# Fitting a helical minibinder to a MarR family protein

The target, a MarR family protein from Paenibacillus sp. yr247, poses a problem of mixed chemistry. Its helices and loops present greasy side chains beside charged groups and exposed backbone, and a binder must cover the former without stranding the latter.

Target sequence: MKYGIDGIGTSHGDIIYALFKKPRLTMADISKGINKDKSTVTALVDKLVRLGYVTKERDKEDTRVVYVALTHKGSELKPIFESISKEMLDVFYLKNL

Starting binder, 94 residues: NSFKEKIIEIVKKILKLFSSDEEKIERVIKAMERILDLMSDKSVKSFLKAVEPIKKEMEKLGKKVNSPEEKKKLLESFMNRLAKELLEQLVLSN

Here is the predicted structure of the unmutated complex.
Amino acid sequence: MKYGIDGIGTSHGDIIYALFKKPRLTMADISKGINKDKSTVTALVDKLVRLGYVTKERDKEDTRVVYVALTHKGSELKPIFESISKEMLDVFYLKNL
Amino acid sequence: NSFKEKIIEIVKKILKLFSSDEEKIERVIKAMERILDLMSDKSVKSFLKAVEPIKKEMEKLGKKVNSPEEKKKLLESFMNRLAKELLEQLVLSN
Repeated sequence: MKYGIDGIGTSHGDIIYALFKKPRLTMADISKGINKDKSTVTALVDKLVRLGYVTKERDKEDTRVVYVALTHKGSELKPIFESISKEMLDVFYLKNL
Repeated sequence: NSFKEKIIEIVKKILKLFSSDEEKIERVIKAMERILDLMSDKSVKSFLKAVEPIKKEMEKLGKKVNSPEEKKKLLESFMNRLAKELLEQLVLSN
């Protein structure tokens, strides 16, 4: 576990950050990447969809596969995330999120 | 506004437990404040509520830790958790 205390339902930022690295991920990719079960990831992603930060799209050939991608609004968070890394974490020579 | 002042006071107090570098502390505080200014009042209040238990935890752990290496790990833990929570509340702020 990278961060200390369990934060079920507090990982919306982690999903957004993952999508900065790879702009289109499956729900399974996200679950593995943030180490949360599928039901938790579904709730987090659905909230991000409602807020306008991401979209969901089912794979045409395998409807069990769902892709998640940033919207324009979601991509606009990138300079803010970078600012926090540079101005808060790097100041003390700490690891980026 | 008063929530922002409480957050600044708390974070500054915690940072001073682990660092004497006032310039770095002030830079972090200013950066955090700029992000807080982008958030709704509701999200700022939620951030304050998340920071308060972290403060209690860090004060307790800080009393037990004496080595520079352990202090650096606690500072890293605190800063990573602070940054993560700040981002989370910003995302939820819409």

Nothing here is measured in a lab: every structure and every effect is a computed prediction. Each step alters the baseline, the best design so far, and substitutions always refer to the binder.

## Contacts along helices 2 and 4

Step 1, M32W, replaces a helix 2 methionine that rests against the target's Met88. It is expected to impair binding severely. The tryptophan meets target Ile84 instead and the binder repositions, suggesting that the ring is too bulky for the original fit.

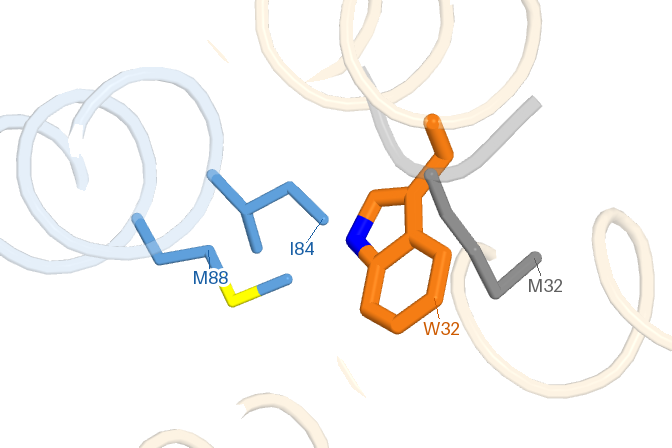
M32W near target Ile84 and Met88, with the old side chain gray, the new one orange and target residues blue. Only one of the repeated predictions is pictured each time, with dashes for its possible hydrogen bonds; a bond that most other predictions lack is treated as absent in the text.

Step 2, L92N, changes a helix 4 leucine lying against target His12. Predicted recognition is far poorer than in the baseline. The asparagine only grazes target Lys47 and the binder moves, plausibly because a small polar amide cannot replace leucine's cover of the histidine ring.

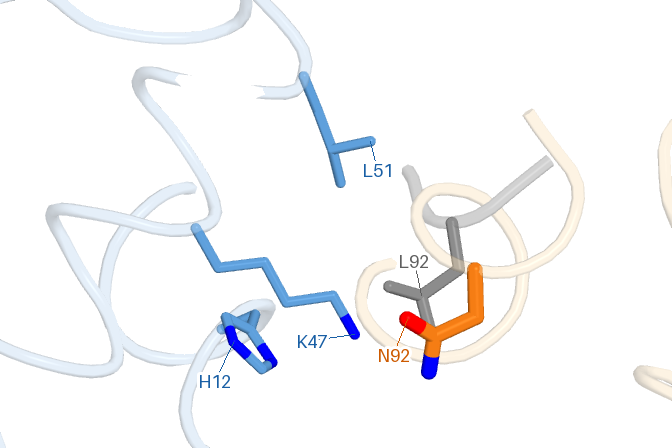
L92N with target His12, Lys47 and Leu51.

In step 3, K24F+L90M, the original lysine touches target Val91 and Phe92, and the leucine touches target Ile80. The pair is modelled to hurt binding badly. Phe24 meets target Glu87 and Val91, while Met90 adds target Leu77 and a backbone hydrogen bond to Tyr53. The binder shifts and loses other contacts with target Val91 and Phe92, but neither substitution can be blamed alone.

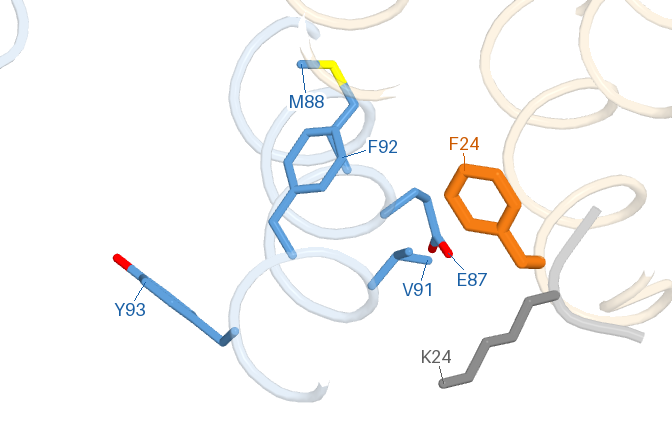
K24F with target Glu87, Met88, Val91, Phe92 and Tyr93.

Step 4 is N80A+E88K. Binder Asn80 makes only glancing contacts, whereas Glu88 hydrogen-bonds to the target's His12 and the backbone of His12 and Gly13. The pair is expected to weaken binding greatly. Ala80 remains marginal, and Lys88 touches only target Gly9. Backbone NH groups suit a carboxylate, so the charge reversal is the likelier cause, though it is not tested alone.

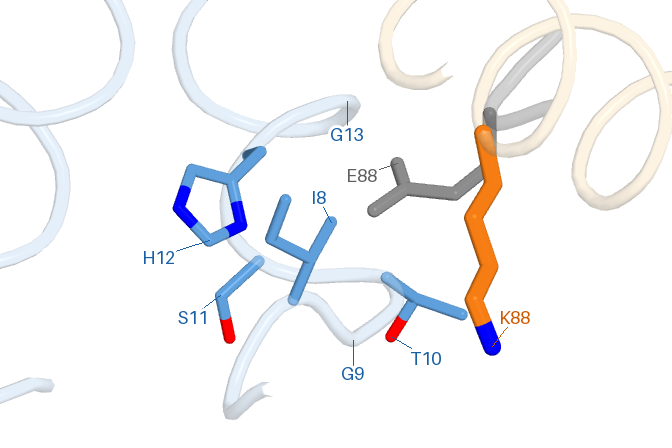
E88K beside the target stretch from Ile8 to Gly13.

Step 5, I35L+L86Y, alters binder residues touching target Ile84 and Met88, respectively. Computed recognition falls below the baseline's. Both new side chains lie against target Ile84 and the binder shifts, perhaps because they crowd the same spot. The starting design remains the baseline.

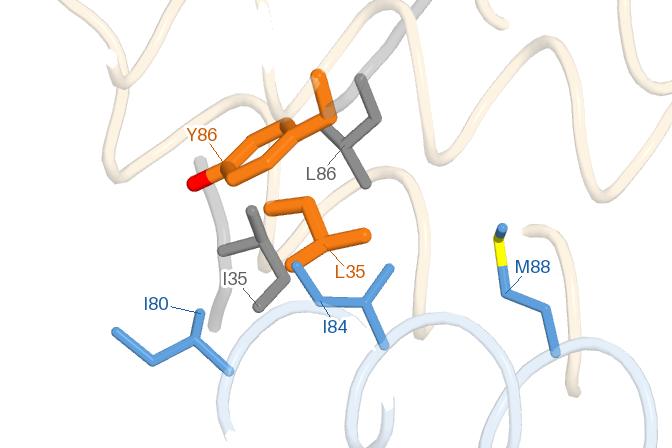
I35L+L86Y with target Ile80, Ile84 and Met88.

## The face of helix 4

In step 6, K84H+L87I, the lysine touches target Tyr3 and forms a salt bridge with Asp14, while the leucine contacts target Phe81, Ile84 and Leu97. The pair is predicted to hurt binding heavily. In a shifted arrangement, His84 hydrogen-bonds to target Asp14, and Ile87 sits among target Gly13, Ile16, Tyr17, Phe20 and Phe81. Either the lost charge pair or isoleucine's different branching could contribute.

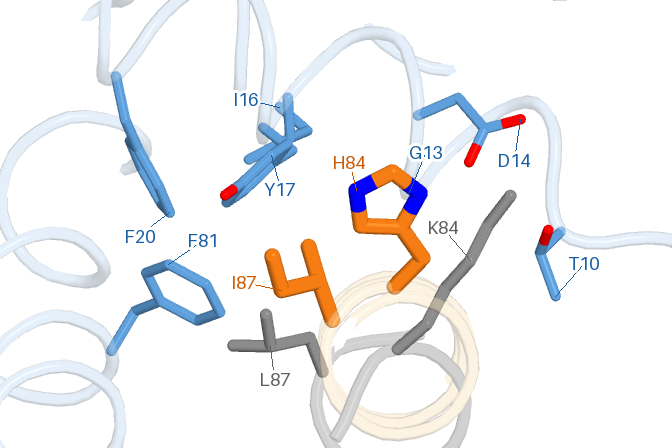
K84H+L87I with target Asp14, Ile16, Tyr17, Phe20 and Phe81.

Step 7 is A83I+N94Q. The alanine touches target Leu97, and the terminal asparagine touches target Leu51 and hydrogen-bonds to Lys73. The pair is predicted to improve binding, and it becomes the baseline. The binder resettles, with Ile83 against target Tyr17, Ile84 and Ser85, and Gln94 against target Tyr53. Isoleucine may fill space that alanine leaves empty, although the credit cannot be divided.

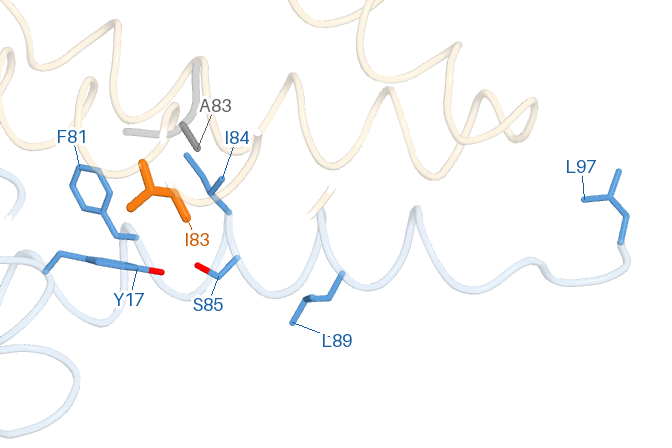
A83I with target Tyr17, Phe81, Ile84 and Ser85.

Step 8, M79D, replaces a methionine now touching target Ser85, Met88 and Leu89. Predicted recognition improves over the baseline, so Asp79 is carried forward. It stays against target Ser85 and Met88 and hydrogen-bonds to the serine. Burying a charge is usually costly, but a well-placed hydroxyl partner may repay that cost.

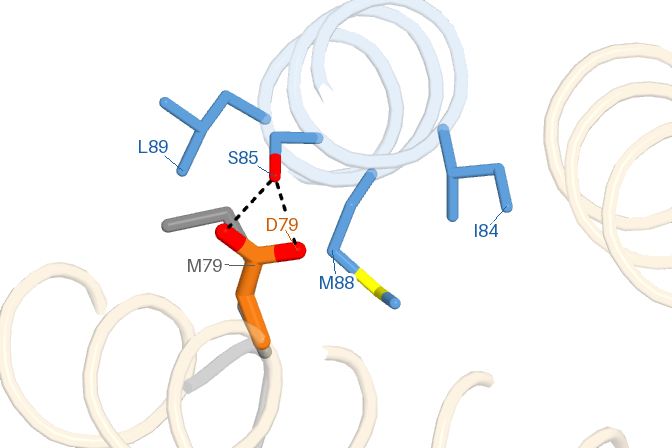
M79D with target Ile84, Ser85, Met88 and Leu89.

Step 9, S77Q, lengthens a serine that touches target Gly4 and hydrogen-bonds to the backbone of Ile5. It is modelled to neither help nor hurt binding appreciably, and Ser77 stays. The glutamine merely brushes target Met1 and Tyr3. The serine's bond may be worth little, or a new one from binder Asn80 to target Tyr17 may compensate.

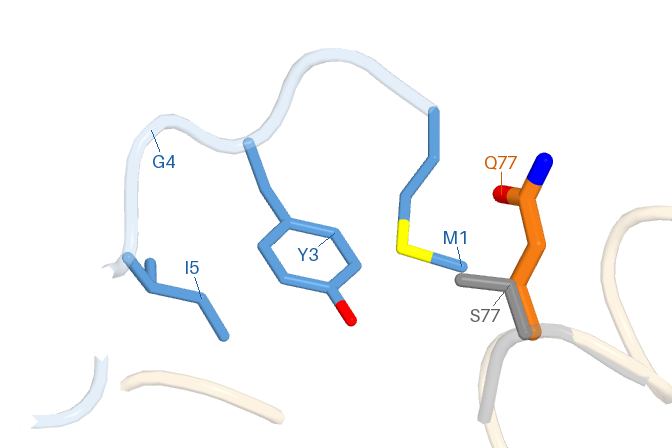
S77Q with target Met1, Tyr3, Gly4 and Ile5.

Step 10 is F18L+E88L. The helix 1 phenylalanine skims target Val91 and Phe92, while the glutamate now bonds to target His12 and the backbone from Ser11 to Gly13. The pair is expected to impair binding sharply. Leu18 stays peripheral, and Leu88 touches only target Gly9. As with lysine here, the hydrogen bonds vanish, which again implicates the glutamate without isolating it.

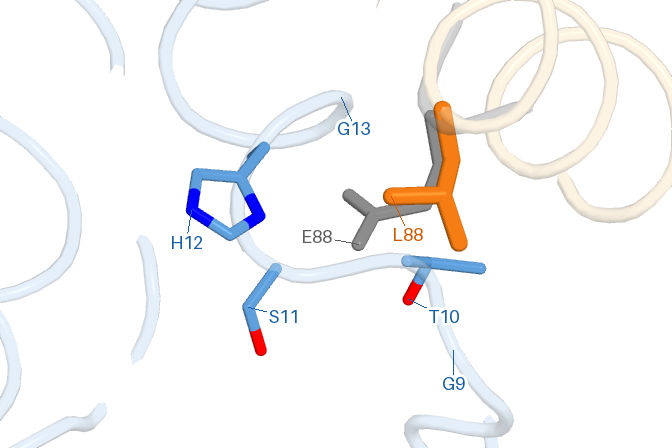
E88L with target Gly9, Thr10, Ser11, His12 and Gly13.

Step 11, L87F, enlarges a leucine now nestled among target Ile16, Tyr17, Phe20 and Phe81. Modelled recognition is far poorer than in the baseline. The ring reaches target Gly13 and Leu77 but leaves Tyr17. Together with the earlier isoleucine variant, this suggests a pocket that selects for shape as well as greasiness.

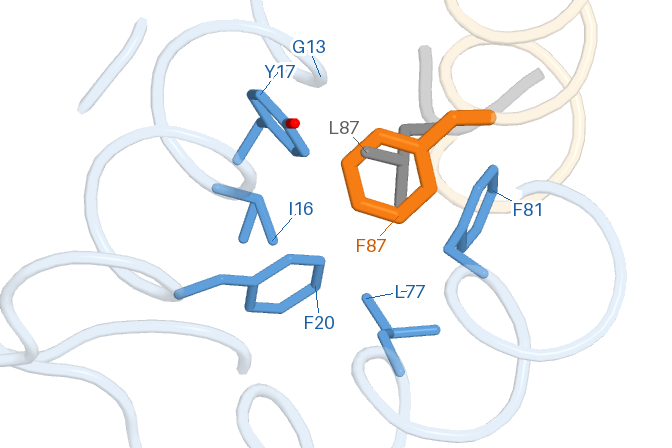
L87F with target Gly13, Ile16, Tyr17, Phe20, Leu77 and Phe81.

## Around the target's Tyr17, Phe81 and Glu87

In step 12, I35V+N80Q, the isoleucine touches target Ile80 and Phe81, and the asparagine hardly reaches target Tyr17. The pair is predicted to help binding and becomes the baseline. Val35 keeps target Phe81, Gln80 settles against target Tyr17, and binder Met58 and Leu61 pick up target Met1. Glutamine's longer reach may help, as may valine's smaller size.

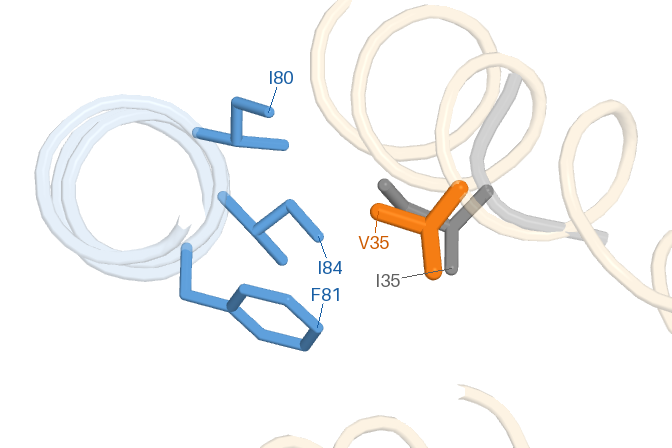
I35V with target Ile80, Phe81 and Ile84.

Step 13, I83W, replaces the isoleucine lying against target Tyr17, Phe81 and Ile84. It is predicted to impair binding severely. Tryptophan gives up target Ile84 but adds Phe20, Glu82, Ser85 and a hydrogen bond to the Phe81 backbone, while contacts with target Met1 and Phe92 are lost elsewhere. An oversized ring may gain locally while disturbing the wider fit.

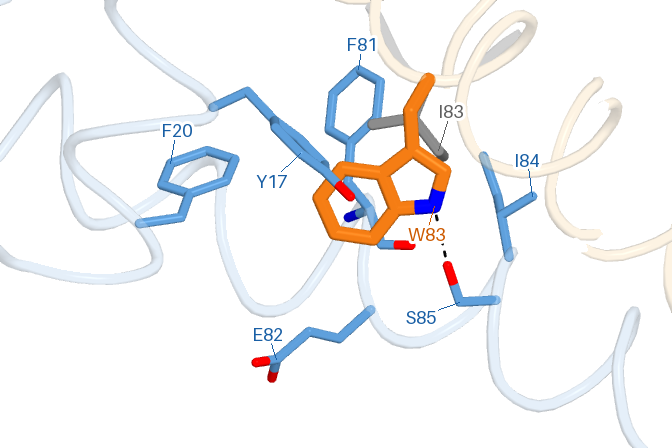
I83W with target Tyr17, Phe20, Phe81, Glu82, Ile84 and Ser85.

Step 14, R27Q+L61Y, changes an arginine salt-bridged to target Glu87 and Asp90, and a helix 3 leucine touching target Met1. Predicted recognition is about equal to the baseline's, and neither substitution is kept. Gln27 still touches target Glu87 but forms no salt bridge, and Tyr61 finds no stable partner. These contacts may contribute little, as is common where water competes for charges.

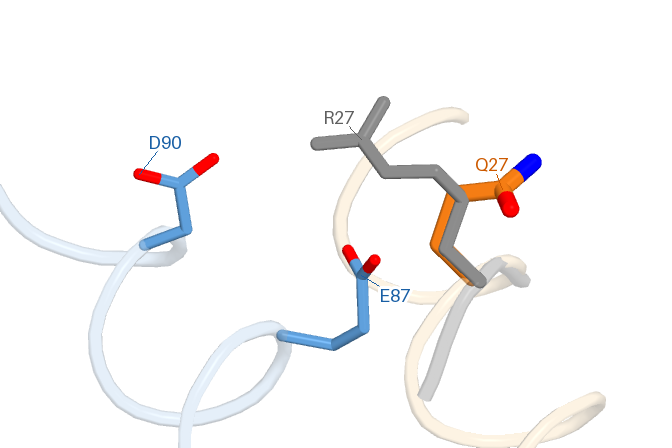
R27Q with target Glu87 and Asp90.

Step 15, K84F, replaces the lysine that lies along target Tyr17 and pairs with Asp14. The change is computed to hurt binding. Phenylalanine touches both residues and target Thr10, but cannot form the salt bridge. Since the histidine variant also lacks that bridge, a positive charge appears useful here.

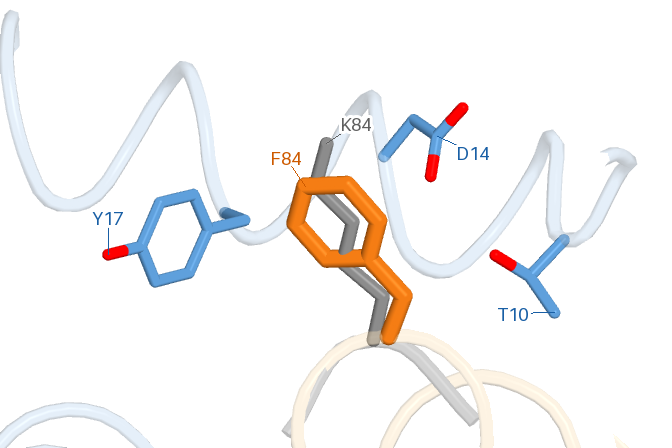
K84F with target Thr10, Asp14 and Tyr17.

Step 16, L86M, swaps a leucine touching target Phe81. It is expected to make little difference to binding, and Leu86 stays. Methionine keeps that contact and adds target Ile84, suggesting that a flexible chain of similar size is accommodated more easily than the earlier tyrosine.

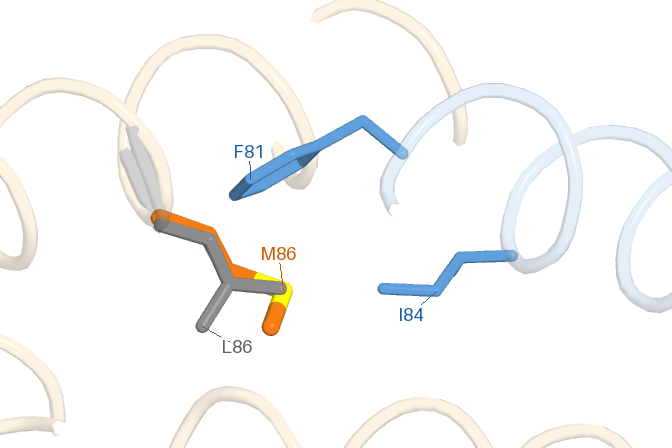
L86M with target Phe81 and Ile84.

## The assembled interface

The best design comes from step 12 and carries I35V+M79D+N80Q+A83I+N94Q. It is predicted to bind far better than the start, with a confidently modelled interface.

Final binder: NSFKEKIIEIVKKILKLFSSDEEKIERVIKAMERVLDLMSDKSVKSFLKAVEPIKKEMEKLGKKVNSPEEKKKLLESFDQRLIKELLEQLVLSQ

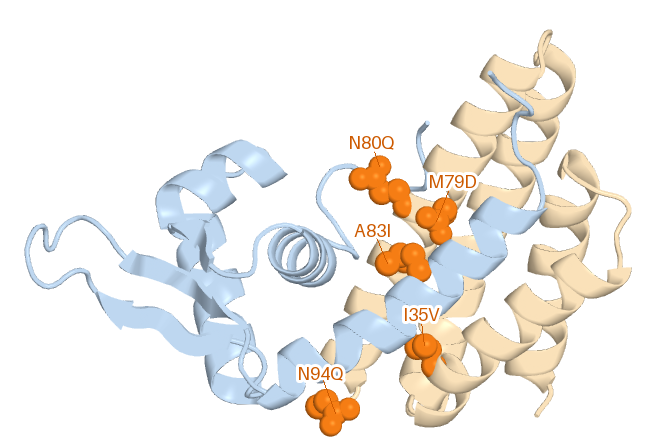
The final complex, with the target pale blue, the binder pale orange and side chains that differ from the start as orange spheres.

The predictions favor a binder whose helix 4 carries the interface with medium-sized aliphatic side chains: Leu87 among target Ile16, Tyr17, Phe20 and Phe81, Ile83 against target Tyr17, Phe81 and Ile84, and Leu92 over target His12. Around these, they favor polar groups with specific partners: Glu88 at the target's Ser11 to Gly13 backbone, Lys84 beside target Asp14, and Asp79 at target Ser85. Binder Val35, Gln80 and Gln94 belong to favored pairs, though their individual worth is unknown.

Binder positions 27, 61 and 77 appear more forgiving, and position 86 accepts leucine or methionine. The predictions argue against large aromatic rings at binder positions 32, 83 and 87, a small polar residue at 92, and giving up the charge at 84 or, most likely, the carboxylate at 88.